The binder, a nanobody, covers a surface of a glutaredoxin domain-containing protein from Digenea where two short strands and the turn between them offer backbone groups for hydrogen bonding. Neighbouring helices and loops surround these with a mix of hydrophobic and charged side chains.

Target sequence: MRTADFIEAKLKQRPVLLISKEGCPVCKAIEGILSNYKLNSKRPDNYEVLYIESRKDCGVIETYLWHKLIYRNRQVPHLFVDGSHVGGAKEIQLLHDSGNLGPILQNAGKKYVPLLKPALKGSCY

Starting nanobody sequence: QLQLVESGGGLVQAGGSMRLSCAASRNIMNYEMGWHRQAPGKQRELVAKINVLIIDYADSVKGRFTISRDNTKNTVYLQMNSLKVEDTAVYYCAASKLAFPKKYWGQGTQVTVSS

The two are predicted to dock like this:
Amino acid sequence: MRTADFIEAKLKQRPVLLISKEGCPVCKAIEGILSNYKLNSKRPDNYEVLYIESRKDCGVIETYLWHKLIYRNRQVPHLFVDGSHVGGAKEIQLLHDSGNLGPILQNAGKKYVPLLKPALKGSCY
Amino acid sequence: QLQLVESGGGLVQAGGSMRLSCAASRNIMNYEMGWHRQAPGKQRELVAKINVLIIDYADSVKGRFTISRDNTKNTVYLQMNSLKVEDTAVYYCAASKLAFPKKYWGQGTQVTVSS
Repeated sequence: MRTADFIEAKLKQRPVLLISKEGCPVCKAIEGILSNYKLNSKRPDNYEVLYIESRKDCGVIETYLWHKLIYRNRQVPHLFVDGSHVGGAKEIQLLHDSGNLGPILQNAGKKYVPLLKPALKGSCY
Repeated sequence: QLQLVESGGGLVQAGGSMRLSCAASRNIMNYEMGWHRQAPGKQRELVAKINVLIIDYADSVKGRFTISRDNTKNTVYLQMNSLKVEDTAVYYCAASKLAFPKKYWGQGTQVTVSS
């Protein structure tokens, strides 16, 4: 199985996917933030953390991310919801602090997604 | 099946402004949305793309064009300022997800910039 096929299968399987490394302090901080949302409480397969540092294809995964992400940033962590990149550590922290991360995470896998709060003042998203 | 419909194109003088809209047939929050353009005799090129917070622009439009979205209307916008003759093209709205190789396209809207 090619690395791209594996990642794309994970993105299809998991409404919420975090690509991470166990030995990365920033990654662990972000995992801590995400744990506040109890993402597997209703469905145990809703959220997965994919640790890449011990994989033989770690470098191939990082190259895939470099080419596929909106910005050229292969540094973990990277959050995906419903098969779309949400962001890395900076963006996840910003969404959490503004109260916008919860609605994104808790409505993952649903057909209808709630609106983001206006607290993202000045954003051009 | 996601459908995309562009609007807002037309004729504008160089230095002018124009706003394009792309209406989606369903919720687009979790899609990567973008604008592409194709000038006569050229290949289609990326202009701008947006996900939740992350935006990227082609170098040729940075500082002049702004992509945005209104999730209440399932609509993506392209605000085009300081237009140049070389911006003349058919502009296409696009939607994609990393998990799916297929990209969804609108039918396009013509933008013509006269000198």

Every structure and binding outcome here is a computed prediction, and nothing has been measured. Residues are numbered sequentially along each chain, without an antibody numbering scheme. All substitutions are in the binder, and each design is built from and compared with the template, the best design up to that point.

F100Y, in CDR3, is predicted to favor binding to the target. Both rings rest against target K12, whose long aliphatic stem suits an aromatic partner. The hydroxyl may be more comfortable beside the charged lysine tip, but no new contact accounts for the gain. This design becomes the template.

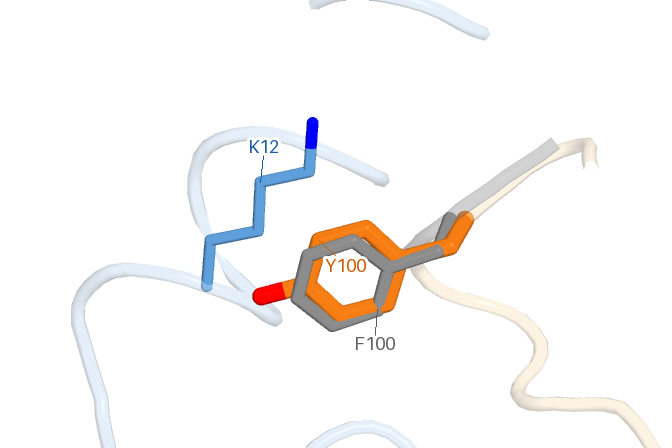
F100Y beside target K12, with the old side chain in gray, the new one in orange and the target in blue. The close-ups each come from a single predicted structure, whose polar contacts are dashed; the description keeps to bonds found in a majority of the models.

N51L with D56K, both in CDR2, is a large predicted setback. In the template both residues lie against target I70, and binder N51 also hydrogen bonds to the backbone of target H85. Leucine cannot make that bond, and lysine reverses the charge at position 56. The design has no reliable bound pose, and either substitution could be responsible. Neither is kept.

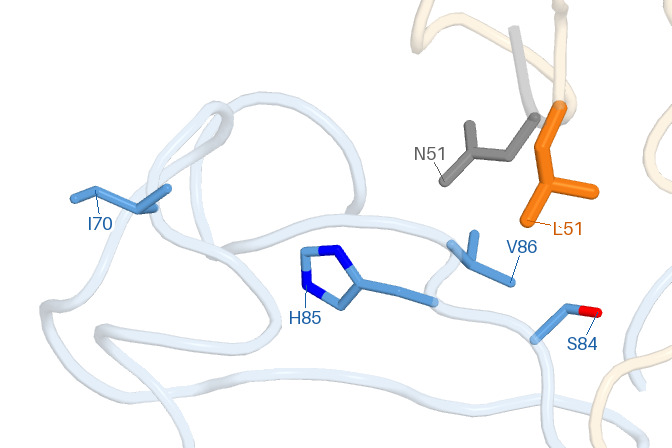
N51L with target I70, S84, H85 and V86.

Combining R26F in CDR1 with V52A in CDR2 seems to help greatly in the prediction. Binder R26 has no stable partner, whereas F26 grazes target L115. Binder V52 sits against target V86, while the smaller A52 meets target L95. The pose shifts: binder M29 gains target P103 and N107, binder N30 gains target V81, and binder L98 leaves target L11 and F80. Better seating of CDR1 may explain the gain, though this design cannot apportion the credit. Both substitutions enter the template.

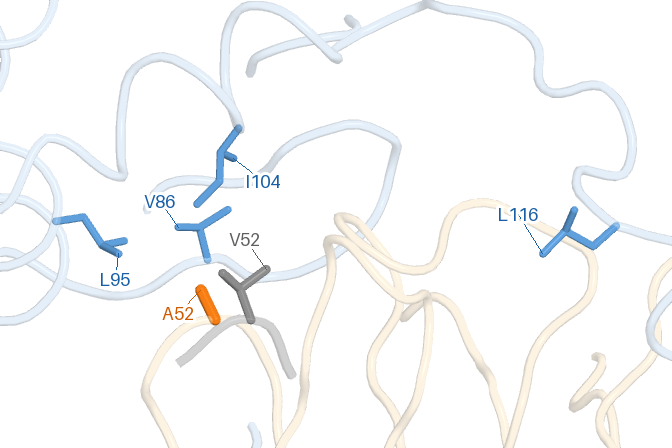
V52A with target V86, L95, I104 and L116.

M29I in CDR1 and K97R in CDR3 together are predicted to favor binding. Isoleucine covers the same helical patch as methionine, target P103, I104 and N107, and arginine keeps lysine's hydrogen bond to the backbone of target D82. Binder E32 and N51 lose contact with target I70. A stiffer side chain at position 29 might pay less to settle in place, but the contacts do not explain the gain. Both are carried forward.

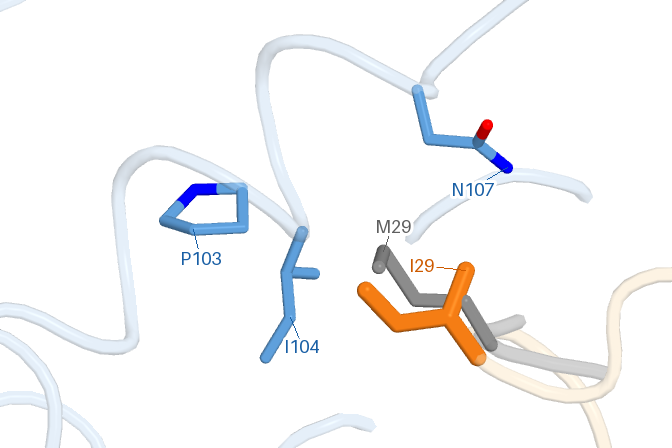
M29I with target P103, I104 and N107.

For Y31T in CDR1 with L53R in CDR2, the computed result is a large setback. Binder Y31 only brushes target S84, while binder L53 nestles against E91, L94 and L95 on a target helix. No dependable pose emerges for the new design. A charged arginine among those leucines is a plausible cause, although losing the ring at position 31 may also matter. The template stands.

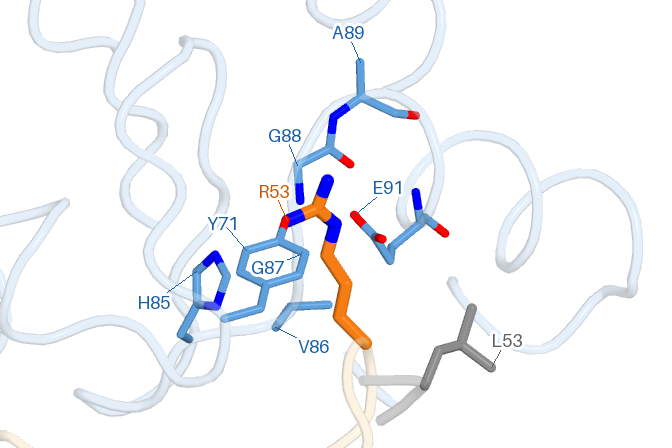
L53R laid onto the template's pose, with target Y71, H85, V86, G87 and E91.

The N51K substitution seems to hurt predicted binding badly. The hydrogen bond to the backbone of target H85 gives way to one with the backbone of target V81, and the lysine lies along target S84. Binder N30 loses its backbone bond to that serine, binder A52 leaves target L95, and binder F26 leaves target Y112. CDR1 finds new hydrogen bonds, but they apparently do not repay the disruption from the longer, charged side chain. N51 stays.

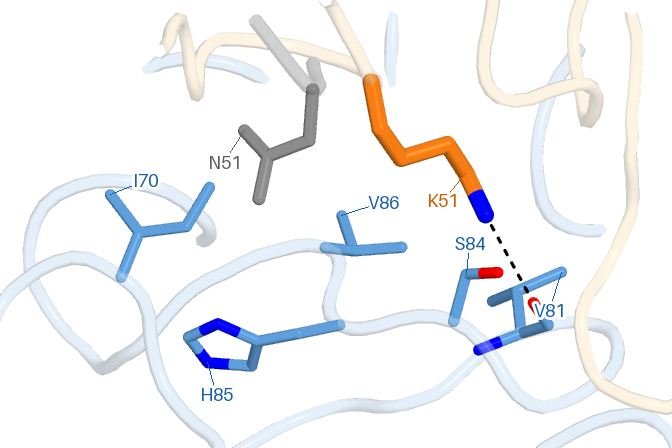
N51K with target I70, V81, S84, H85 and V86.

N51A, at the same position, is predicted to disfavor binding. Alanine only skims target I70 and H85 and has no side-chain group to bond with the H85 backbone. Binder A52 again loses target L95, while binder E32 regains target I70. Since a small residue also does worse, asparagine probably contributes through its amide as well as its size. The template is unchanged.

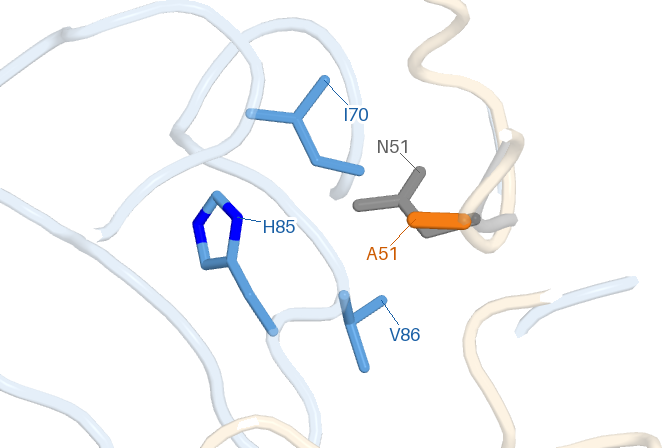
N51A with target I70, H85 and V86.

Y31W, in CDR1, amounts to a predicted improvement. Where tyrosine makes only glancing contact with target S84, tryptophan packs against target Y112, and its larger ring plausibly gives better aromatic contact with that loop. Binder L2 also gains target V113, binder N30 bonds to the backbone of target I104, and binder E32 meets target I70, although binder F26 gives up target Y112. W31 joins the template.

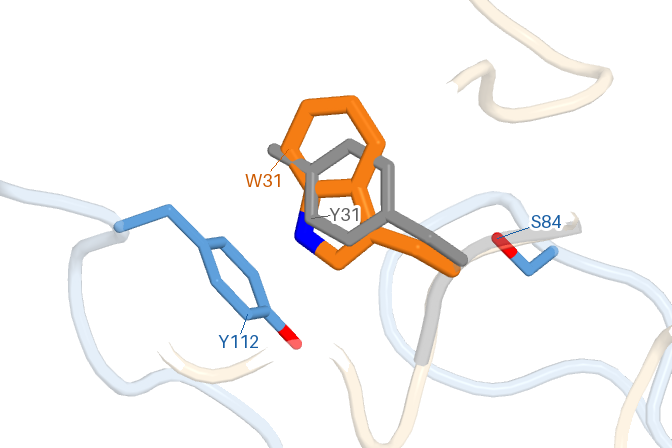
Y31W with target S84 and Y112.

Pairing I50P in CDR2 with Y100R in CDR3 seems to hurt severely in the model, which cannot place the binder with confidence. Binder I50 hardly reaches target I70, but proline could distort the backbone next to binder N51. Arginine replaces the ring lying on target K12 and brings like charges together. Either effect could explain the result, and both substitutions are dropped.

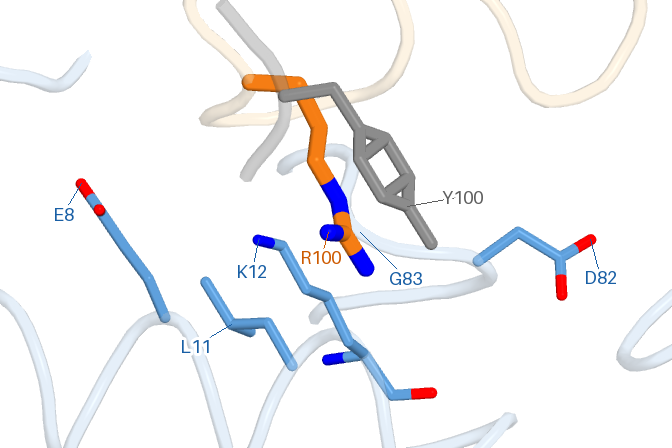
Y100R laid onto the template's pose, with target E8, L11, K12, D82 and G83.

F26R, which restores the starting residue, is predicted to disfavor binding. Phenylalanine has only light contact with target V113 and L115, while arginine settles on target Y112. Binder W31 loses that tyrosine, binder L2 loses target V113, and binder R97 loses its bond to the target D82 backbone. F26 is retained, and its value may lie in letting its neighbours sit well.

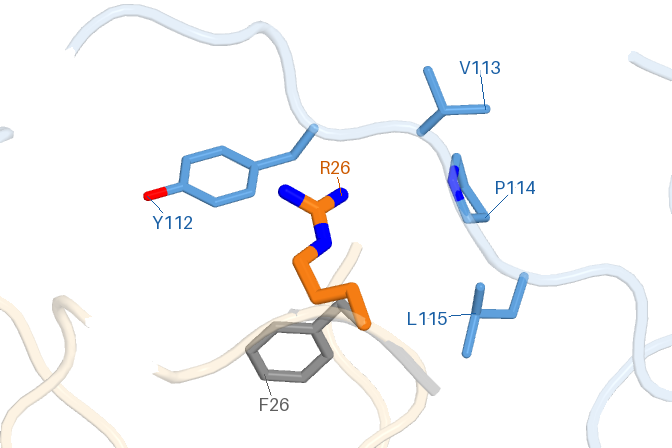
F26R with target Y112, V113, P114 and L115.

For W31E, the prediction is a setback. Glutamate still lies against target Y112 and adds a hydrogen bond to it. Contacts appear elsewhere too, including binder F26 with the same tyrosine, but binder L2 leaves target V113 and binder N30 loses its bond to the target I104 backbone. A polar bond probably cannot replace the broad indole surface while also paying to strip water from a charge. W31 stays.

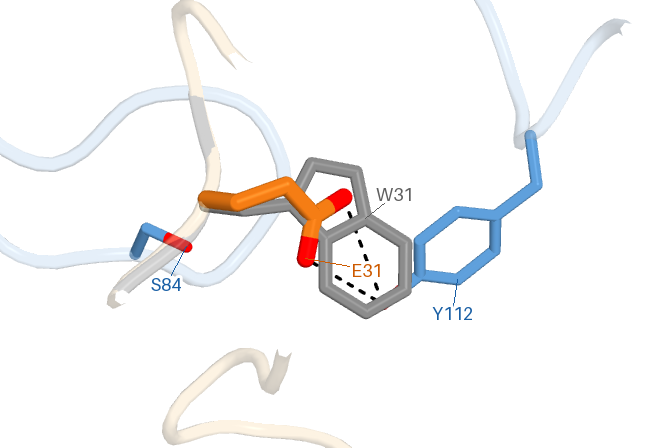
W31E with target S84 and Y112.

The I29L substitution seems to hurt modelled binding. Leucine keeps target I104 and N107 but no longer reaches P103. Binder L2 also loses target V113, and binder R97 its bond to the target D82 backbone. The two side chains are isomers, so the likely difference is shape, with branching near the backbone fitting this helix better. The template keeps I29.

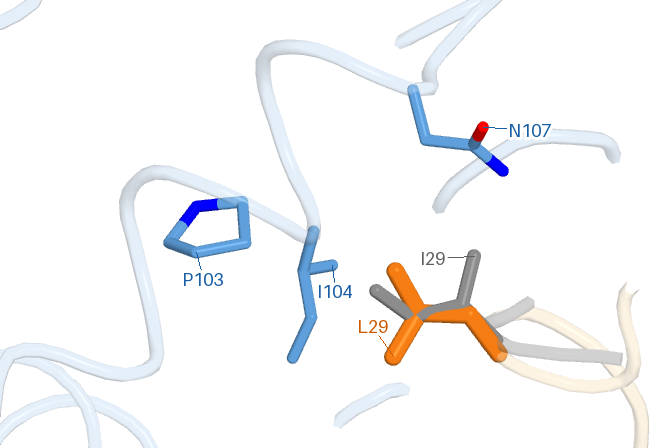
I29L with target P103, I104 and N107.

I29V and N30D, adjacent in CDR1, are together predicted to disfavor binding strongly, and they leave no trustworthy pose. In the template, binder N30 touches target V81, hydrogen bonds to target D82 and the I104 backbone, and bonds through its own backbone to target S84. Aspartate removes the side-chain donor and sets a negative charge beside target D82, while valine offers less surface to the helix. Repulsion is a reasonable explanation, but the effects are not separated. Neither is adopted.

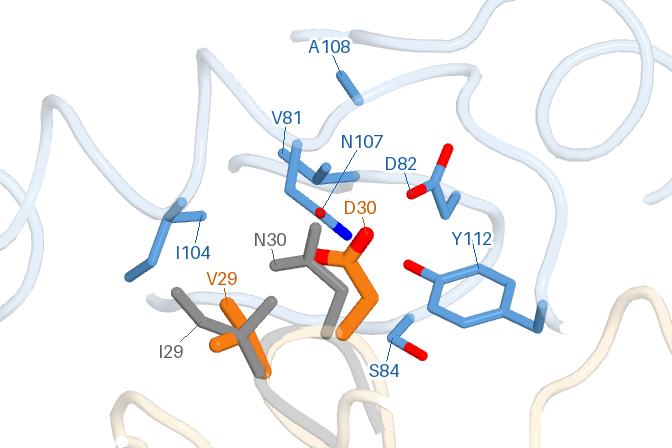
N30D and I29V laid onto the template's pose, with target V81, D82, S84, I104 and N107.

W31F with N51T comes out as a large computed setback. Phenylalanine still meets target Y112, though with a smaller ring. Threonine keeps target I70 but lacks the bond to the target H85 backbone, and binder E32 slips off target I70. These modest contact changes do not fully explain the size of the drop. The template stands.

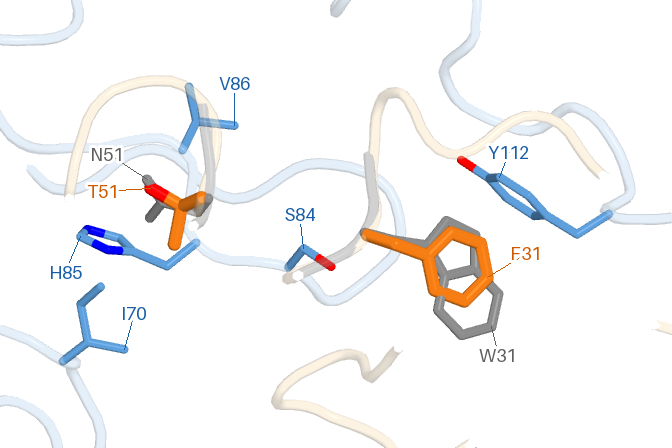
N51T and W31F with target I70, S84, H85, V86 and Y112.

Making F26R and R97K together seems to hurt in the prediction. Binder K97 keeps the bond to the target D82 backbone, while R26 gives up phenylalanine's light contacts and finds no lasting partner. Binder L2 loses target V113, binder S25 its backbone pairing with target L115, and binder W31 its contact with target Y112. F26R alone also does worse, so this says little about lysine versus arginine at position 97. Neither is kept.

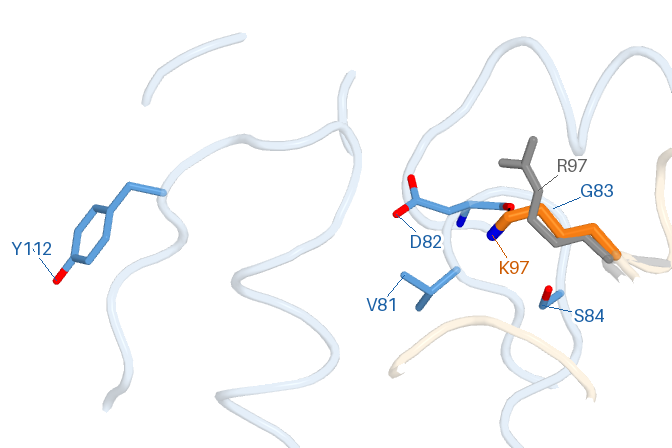
R97K with target V81, D82, G83, S84 and Y112.

N51T alone is predicted to disfavor binding. Threonine stays against target I70, where binder D56 takes over from E32, but the bond to the target H85 backbone is gone, presumably because the shorter side chain cannot reach. The setback is smaller than with W31F added, which suggests that tryptophan outperforms phenylalanine, at least alongside T51. N51 remains.

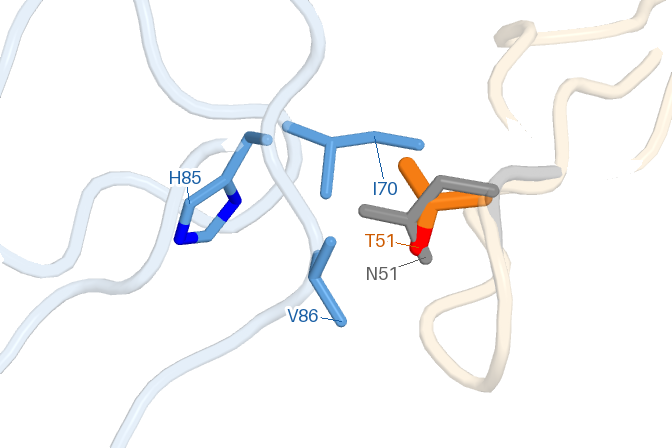
N51T with target I70, H85 and V86.

The best design overall is the template formed by adding Y31W, which carries R26F, M29I, Y31W, V52A, K97R and F100Y. It is predicted to bind far better than the start, and its interface is modelled with confidence.

Its sequence: QLQLVESGGGLVQAGGSMRLSCAASFNIINWEMGWHRQAPGKQRELVAKINALIIDYADSVKGRFTISRDNTKNTVYLQMNSLKVEDTAVYYCAASRLAYPKKYWGQGTQVTVSS

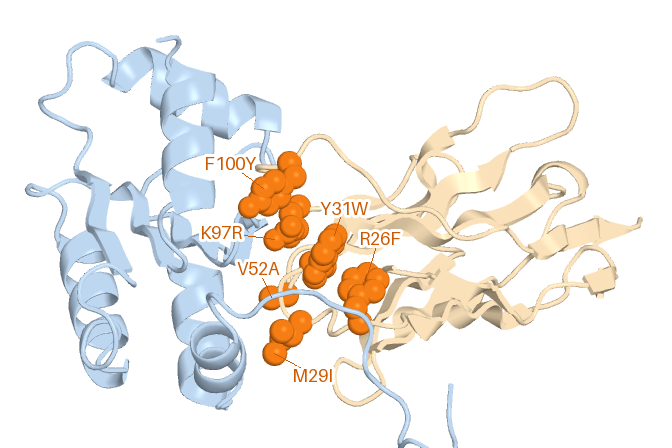
The whole final complex, with the target in pale blue, the binder in pale orange and the side chains that differ from the start as orange spheres.

The predictions favor a binder that hydrogen bonds along target D82 to H85 and packs against the surfaces on either side. Binder N30, N51 and R97 supply those bonds, together with the backbone of L98 and A99. Asparagine at position 51 is the best supported choice, since lysine, alanine and threonine each do worse. In CDR1, the models prefer isoleucine at 29 against target P103, I104 and N107, tryptophan at 31 against target Y112, and phenylalanine at 26. In CDR3, they prefer tyrosine at 100 against target K12. The small A52 and hydrophobic L53 and I54 of the binder cover target I70, Y71, E91, L94 and L95, though none is tested alone.

The predictions argue against arginine at binder position 26, leucine at 29, glutamate at 31 and losing the amide at 51. Aspartate at 30, proline at 50, lysine at 56 and arginine at 53 or 100 also warrant caution, although each appears only in a paired substitution.